# Mutating a nanobody against a DUF721 domain-containing protein

The target is a DUF721 domain-containing protein from Actinomycetota, or possibly one domain of it.

Target sequence: MSRRAPRPLTAALDSLTAGLAPPGLIAEVQRVWRDAVGAEVARVASPVSERDGTVTVVCESATWAQELELLGPTLAEALNARLRTARVRGLRCRVQR

Starting nanobody, numbered sequentially along the chain: QVQLQESGGGLVQAGGSLKLSCTASGLTSSIRTMGWFRQIARKKREFVASIRWSDGSTNYLDSVKGRFIISRDDAKNTLYLQMNSLKPEDTAVYYCAATGSRLLLDNSNFYPYWGQGTQVTVSS

Predicted complex (target, then binder):
């Protein structure tokens, strides 16, 4: 389901510029992930989606997921320090299947 | 409420060894992981090694693997770093750090408690 843009429907060029849309928050989080969280976390946990500022992270195990959720505010702060717009509010961690 | 104090730094010739110590005091029951970081002038603190206090699991910077050994003495609340085969590139201020997380974290942002640092200088 595509996002509904609040843009006015006054120009016929919107389809031609679709490839120029800014990256979403999850793409920016993925870009800065390793630098923000360090190599050890990046090896065992990956950000996969974002909704309303909450980043969902998939982890190797339940232990990792539990510990990373406890570090949520610190992780959000580390991510926001590297983003152009500080919009991460928190993390939700899930165990990888 | 956690205080960390490093010791054991100094001047040593290349190829030599040093053993650093870090004694924790205060609310030490809150500490779950400890680590060593180092700082070369005007650069960010670099992760060196960490150890989980409960089971002794360790993580090392690749360039120090096999040369440095992190260890702990639970009875003394003391963290150690045995540094062997020292190189001039190991010259830095070494910091002890502690965190309440059980994760073997390698990013300084996750360590709320820090010592004052001890200088290690390796001469060629």
């Amino acid at each position: 389901m595509s996002r509904r843009a609040p843009r006015p429907l006054t120009a016929a060029l919107d389809s031609l510029t679709a490839g120029l849309a800014p990256p979403g928050l999850i793409a920016e989080v993925q870009r800065v992930w390793r630098d923000a969280v360090g190599a050890e976390v990046a090896r065992v946990a990956s950000p996969v989606s974002e909704r309303d500022g909450t980043v969902t992270v998939v982890c190797e195990s339940a232990t990792w997921a539990q510990e990373l959720e406890l570090l949520g505010p610190t992780l959000a702060e580390a991510l926001n320090a590297r983003l152009r717009t500080a919009r991460v509010r928190g993390l939700r961690c899930r165990v990888q299947r | 409420q956690v205080q960390l104090q490093e010791s054991g730094g100094g001047l040593v010739q290349a190829g030599g060894s040093l053993k650093l110590s870090c004694t924790a005091s205060g609310l030490t029951s809150s500490i779950r992981t400890m680590g060593w970081f180092r700082q070369i002038a005007r650069k960010k603190r670099e992760f060196v090694a960490s150890i989980r206090w409960s089971d002794g699991s360790t993580n090392y910077l690749d360039s120090v693997k096999g040369r440095f050994i992190i260890s702990r003495d639970d009875a003394k609340n003391t963290l150690y770093l045995q540094m062997n085969s020292l190189k001039p590139e190991d010259t830095a201020v070494y910091y002890c750090a502690a965190t309440g997380s059980r994760l073997l974290l390698d990013n300084s942002n996750f360590y709320p408690y820090w010592g004052q640092g001890t200088q290690v200088t390796v001469s060629s």

Every structure and outcome here comes from computational prediction, and none has been measured.

## 1. Leu103 to Phe and Asn107 to Val

Mutating Leu103 to Phe and Asn107 to Val in the nanobody's CDR3 is predicted to be beneficial. Leucine lies against target Trp64, Glu67 and Leu68; the larger ring keeps these contacts and reaches Val41, Val44 and Leu71 too. Valine gives up the asparagine's hydrogen bonds to the target backbone at Asp35 and Ala36. Fuller coverage of a hydrophobic patch probably outweighs that loss, though the mutations are not tested separately. Both are carried forward.

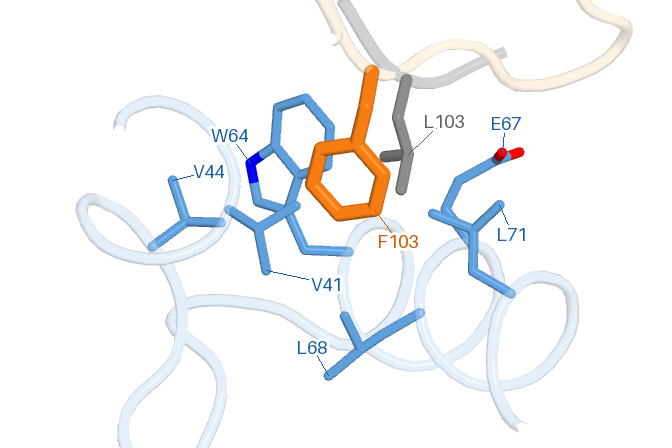
Leu103 to Phe, with the old side chain gray, the new one orange, and target residues including Val41, Val44 and Trp64 blue. Here and below, any dashes link polar atoms that lie close in one sampled model; the text counts only contacts that most of the models share.

## 2. Arg102 to His and Phe110 to Ile

With Arg102 to His and Phe110 to Ile in CDR3, the variant scores below the best design so far. Histidine keeps the backbone hydrogen bond to target Glu67 but loses the salt bridge. Isoleucine still meets target Thr74 and Leu75 but falls short of Val37. Either loss could be responsible.

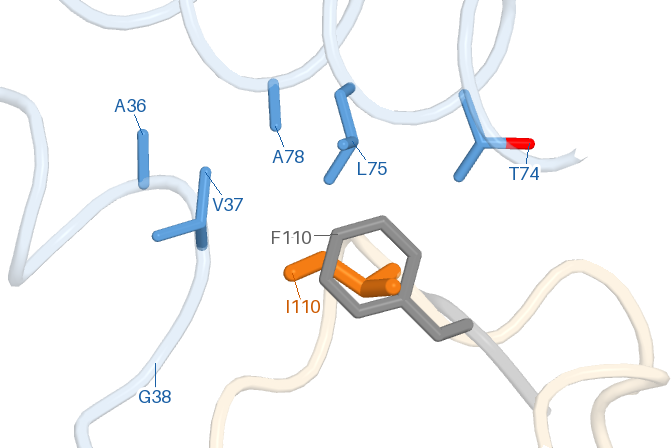
Phe110 to Ile, beside target Val37, Thr74 and Leu75.

## 3. Ser101 to Asp

Ser101 to Asp, in CDR3, is predicted to be strongly deleterious. The serine rests against target Leu71, and with aspartate the nanobody cannot be placed reliably. A carboxylate may be unwelcome next to that leucine and the target's acidic Glu67.

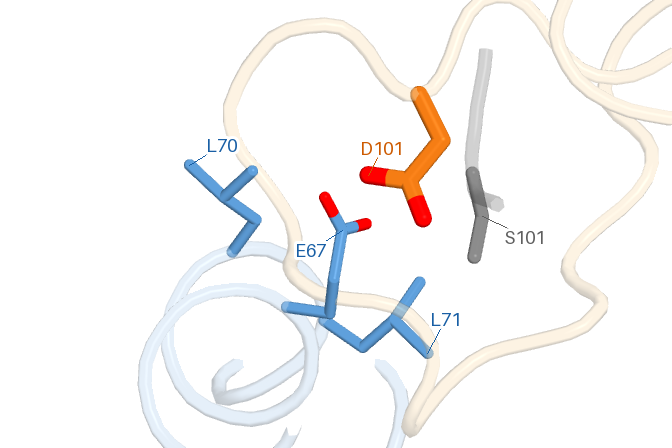
Ser101 to Asp, overlaid on the earlier pose near target Glu67, Leu70 and Leu71.

## 4. Asn59, Ser101 and Arg102 to Leu

Changing Asn59 to Leu in CDR2, together with Ser101 to Leu and Arg102 to Leu, weakens the modelled interaction. Position 59 loses a glancing contact with target Glu40, while position 101 stays against target Leu71. The clearest cost is again the salt bridge to target Glu67, although the other mutations may contribute.

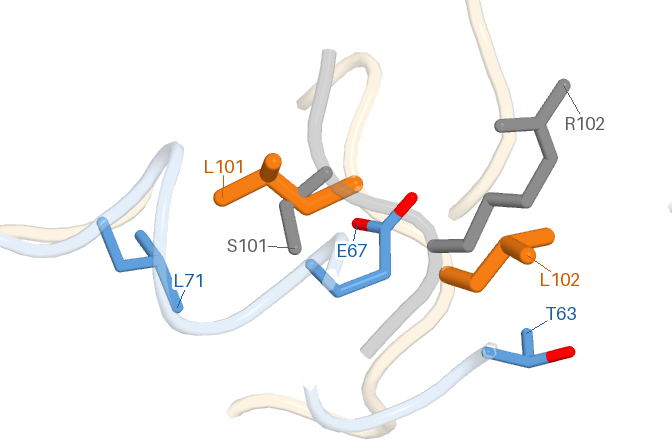
Arg102 to Leu and Ser101 to Leu, with target Thr63, Glu67 and Leu71.

## 5. Leu105 to Tyr

Predicted binding is much weaker with Leu105 to Tyr in CDR3. The leucine only grazes target Val41 and Leu71, yet its replacement leaves the binding mode uncertain. There may be too little room for a rigid phenol ring, but such light contacts do not explain the size of the effect.

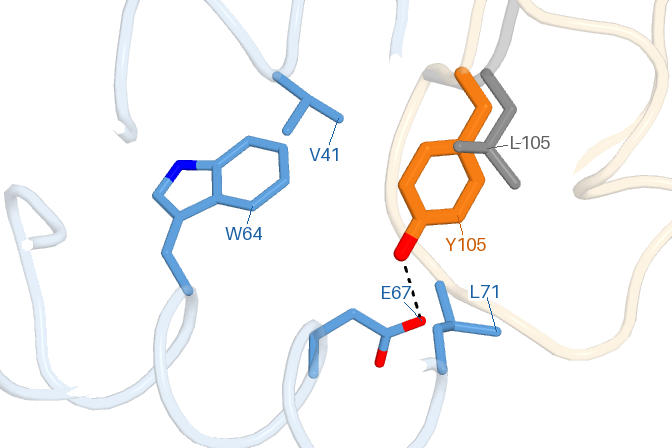
Leu105 to Tyr, near target Val41, Trp64, Glu67 and Leu71.

## 6. Asn109 to Gln

Asn109 to Gln, in CDR3, makes the modelled interaction much stronger. Asparagine just brushes target Thr74, whereas glutamine, longer by a methylene, settles against Ala78. Elsewhere, nanobody Leu104 gains a backbone hydrogen bond to target Glu40, and nanobody Phe110 reaches target Leu71. The extra length seems to help seat the whole loop, and this variant becomes the best design so far.

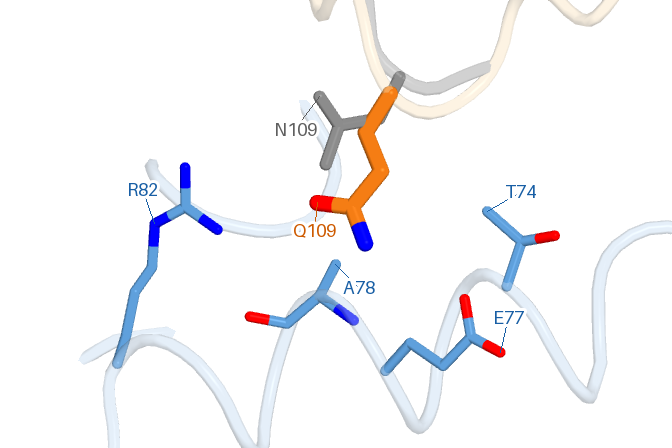
Asn109 to Gln, with target Thr74, Glu77, Ala78 and Arg82.

## 7. Ser54 to Lys and Phe110 to Leu

Pairing Ser54 to Lys in CDR2 with Phe110 to Leu is predicted to destabilize the complex severely. Ser54 has no consistent partner, while Phe110 covers target Val37, Leu71, Thr74 and Leu75. That makes the lost ring the likelier cause, but the variant gives no dependable structure to inspect.

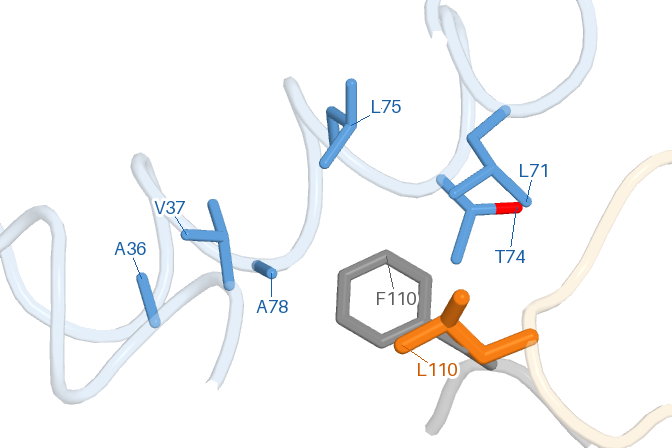
Phe110 to Leu, superimposed on the earlier pose beside target Val37, Leu71, Thr74 and Leu75.

## 8. Phe103 to Leu and Asp106 to Glu

The variant carrying Phe103 to Leu and Asp106 to Glu in CDR3 scores below the best design so far. Leucine withdraws from target Glu40, Val41, Val44 and Leu71, and the salt bridge from nanobody Arg52 to target Glu40 disappears. Glutamate at 106 still hydrogen bonds to the target backbone, so suspicion falls mainly on the smaller residue at 103.

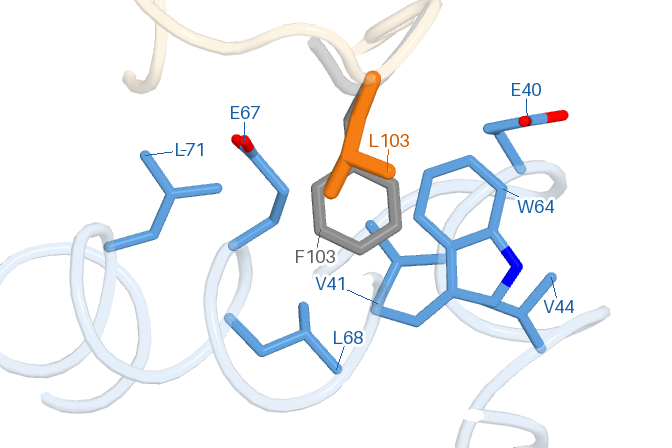
Phe103 to Leu, among target Glu40, Val41, Val44, Trp64 and Leu71.

## 9. Arg102 to His, Phe103 to Trp and Gln109 to Leu

Together, Arg102 to His, Phe103 to Trp and Gln109 to Leu are predicted to be highly deleterious. The original residues supply the salt bridge to target Glu67, the ring beside Trp64 and the contact with Ala78. Tryptophan may be too bulky here, but with no trustworthy pose the effects cannot be separated.

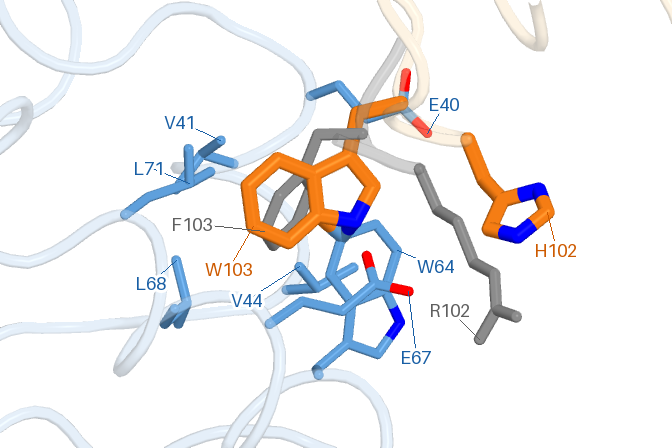
Phe103 to Trp and Arg102 to His, with target Val41, Trp64, Glu67 and Leu68.

## 10. Leu104 to Met

Leu104 to Met, in CDR3, weakens predicted binding. Methionine keeps both the packing and the backbone hydrogen bond to target Glu40, so the local contacts offer no explanation. Nanobody Phe110 does lose touch with target Leu71, which may reflect a small shift of the loop.

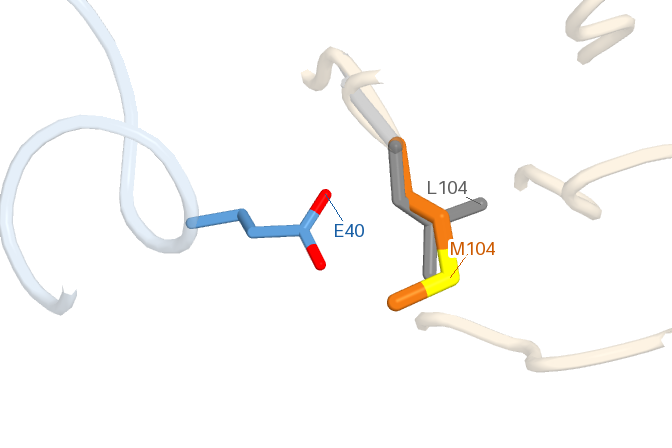
Leu104 to Met, next to target Glu40.

## 11. Phe110 to Leu

On its own, Phe110 to Leu scores far below the best design so far. Without the ring spanning target Val37, Leu71, Thr74 and Leu75, the nanobody has no well-defined placement. In this background leucine appears too small for that surface, which would be enough to account for variant 7.

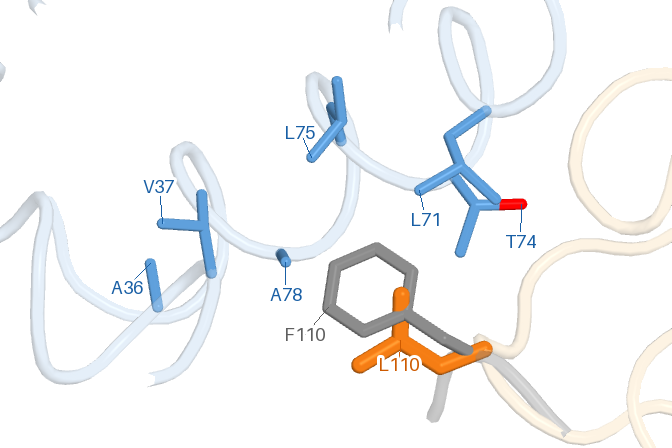
Phe110 to Leu, laid over the earlier pose with target Val37, Leu71, Thr74 and Leu75.

## 12. Gly100 to Arg, Arg102 to Asn and Phe110 to Leu

Combining Gly100 to Arg, Arg102 to Asn and Phe110 to Leu in CDR3 is predicted to stabilize the complex. Asn102 keeps the backbone hydrogen bond to target Glu67, while Arg32 of the nanobody's CDR1 takes over the salt bridge. Leu110 holds target Val37, Thr74 and Leu75. Target Leu71 loses contact with nanobody positions 103 and 110 but gains Leu105, and nanobody Gln109 adds a hydrogen bond to target Arg82.

Arg100, like the glycine before it, makes no lasting target contact. The changes at 100 and 102, singly or together, may reshape the loop so that leucine at 110 becomes acceptable. All three mutations are carried forward.

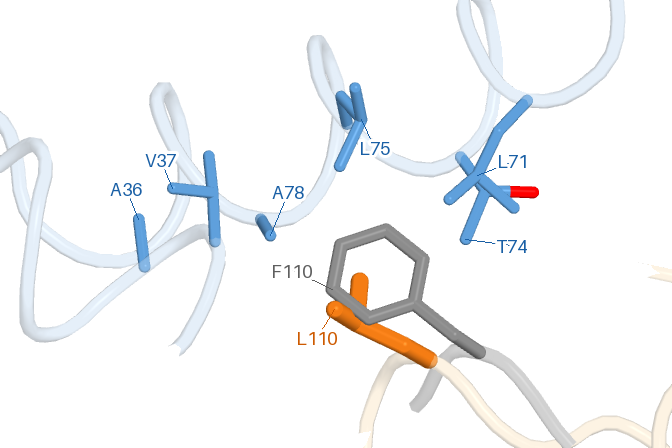
Phe110 to Leu, with target Val37, Leu71, Thr74, Leu75 and Ala78.

## 13. Gln109 to Asp

Gln109 to Asp is predicted to be about neutral. Aspartate forms a salt bridge with target Arg82, replacing glutamine's hydrogen bond to that residue and its packing against Ala78. Nanobody Asn102 also loses its backbone hydrogen bond to target Glu67. Gains and losses seem to cancel, and glutamine stays.

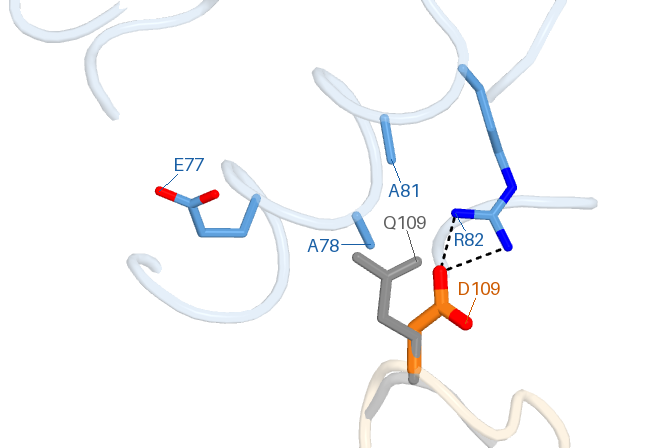
Gln109 to Asp, near target Glu77, Ala78, Ala81 and Arg82.

## 14. Arg32 to Lys and Phe103 to Leu

With Arg32 to Lys and Phe103 to Leu, the modelled interaction gets much weaker. Lysine keeps the charge but not the salt bridge to target Glu67, perhaps for lack of arginine's reach. Leucine retains only target Trp64 and Glu67. As in variant 8, target Glu40 loses both its salt bridge to nanobody Arg52 and its hydrogen bond to the Leu104 backbone, suggesting that the ring helps organize these neighbours.

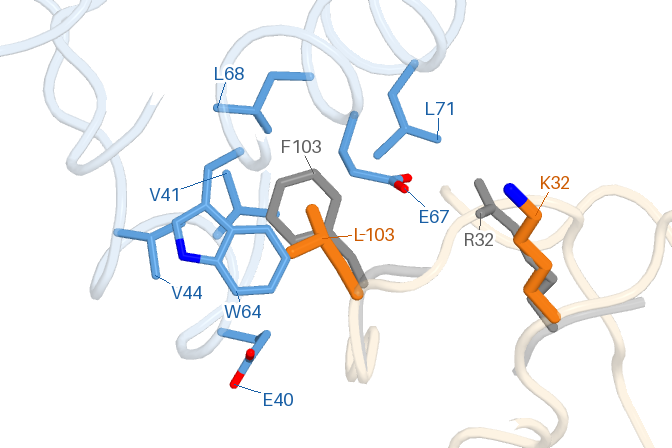
Phe103 to Leu and Arg32 to Lys, with target Glu40, Val41, Trp64 and Glu67.

## 15. Arg52 to Tyr and Val107 to Ala

Arg52 to Tyr in CDR2, with Val107 to Ala, sharply weakens predicted binding. Neutral tyrosine cannot replace the salt bridge to target Glu40, which also loses its contact with nanobody Phe103 and its hydrogen bond to Leu104. The bridge from nanobody Arg32 to target Glu67 goes too. Position 107 only skims the target with either side chain, so the lost arginine probably matters more.

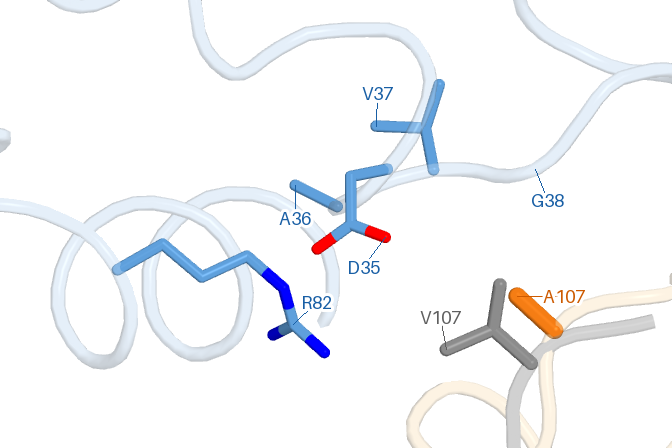
Val107 to Ala, beside target Asp35, Ala36, Val37, Gly38 and Arg82.

## 16. Arg32 to His and Arg52 to Tyr

Mutating Arg32 to His and Arg52 to Tyr is predicted to destabilize the complex greatly. The salt bridges to target Glu67 and Glu40 vanish, and neither new residue engages the target consistently. A new hydrogen bond from nanobody Asn102 to target Glu67 apparently cannot compensate. Since the CDR3 sequence is unchanged, this points to the value of the arginines as a pair.

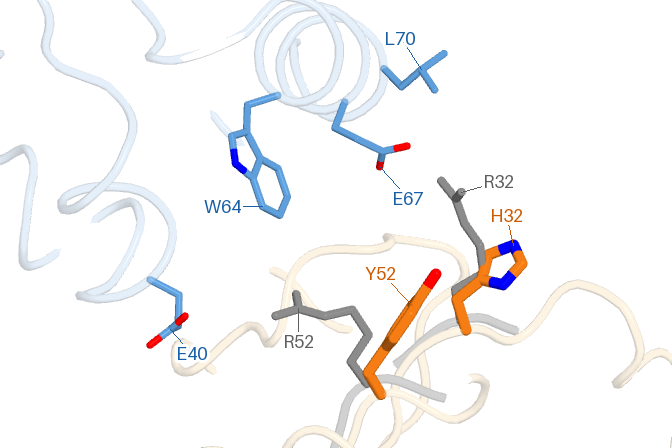
Arg52 to Tyr and Arg32 to His, with target Glu40, Trp64, Glu67 and Leu70.

## 17. Ser101 to Ala, Gln109 to Leu and Leu110 to Val

The variant with Ser101 to Ala, Gln109 to Leu and Leu110 to Val scores far below the best design so far. Its pose is too uncertain to read contacts from. Leucine cannot make glutamine's side-chain hydrogen bond to target Arg82, valine may be too short for target Val37, Thr74 and Leu75, and alanine removes a hydroxyl near target Leu71. Any of these could contribute.

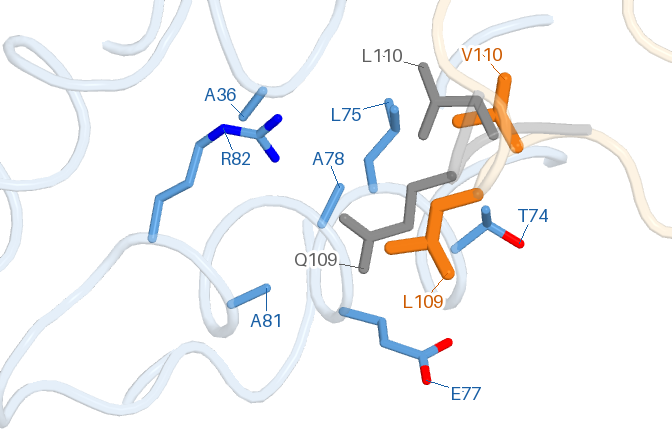
Gln109 to Leu and Leu110 to Val, with target Thr74, Leu75, Ala78 and Arg82.

## The final design and what the target favors

Variant 12 is the best overall, with a confidently modelled interface and much stronger predicted binding than the start. It carries Gly100 to Arg, Arg102 to Asn, Leu103 to Phe, Asn107 to Val, Asn109 to Gln and Phe110 to Leu.

Final sequence: QVQLQESGGGLVQAGGSLKLSCTASGLTSSIRTMGWFRQIARKKREFVASIRWSDGSTNYLDSVKGRFIISRDDAKNTLYLQMNSLKPEDTAVYYCAATRSNFLLDVSQLYPYWGQGTQVTVSS

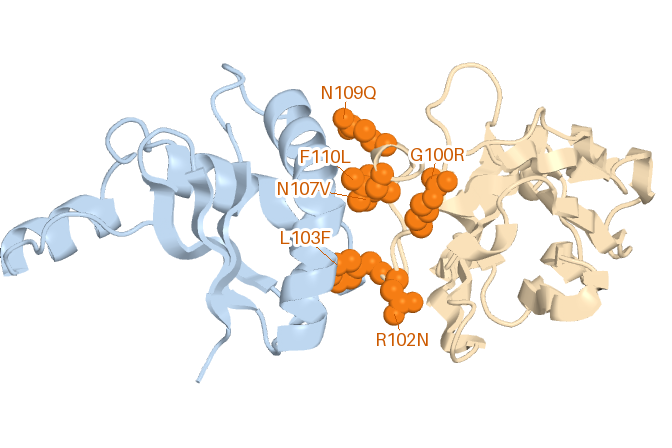
The final complex, with the target pale blue, the nanobody pale orange, and side chains that differ from the start as orange spheres.

The predictions favor a CDR3 that covers the hydrophobic surface of the target's helices. Phenylalanine at 103 suits the patch formed by target Val41, Val44, Trp64 and Leu68, although it is never tested in isolation. Position 110 calls for a sizeable hydrophobic side chain against target Val37, Thr74 and Leu75: phenylalanine, or leucine when Arg100 and Asn102 accompany it. Leucine is preferred to methionine at 104 and to tyrosine at 105.

Around this core, the predictions favor polar partners for the target's charges. Nanobody Arg52 pairs with target Glu40, and an arginine at 102 or 32 pairs with target Glu67. At 109, glutamine does much better than asparagine, and aspartate serves about equally well beside target Arg82 in the final background. Nanobody Asp106 adds a hydrogen bond to the backbone of target Ala39.

The modelled results argue against aspartate at 101, against shrinking 103 or 110 without compensation, and against leaving either target Glu40 or Glu67 without an arginine partner.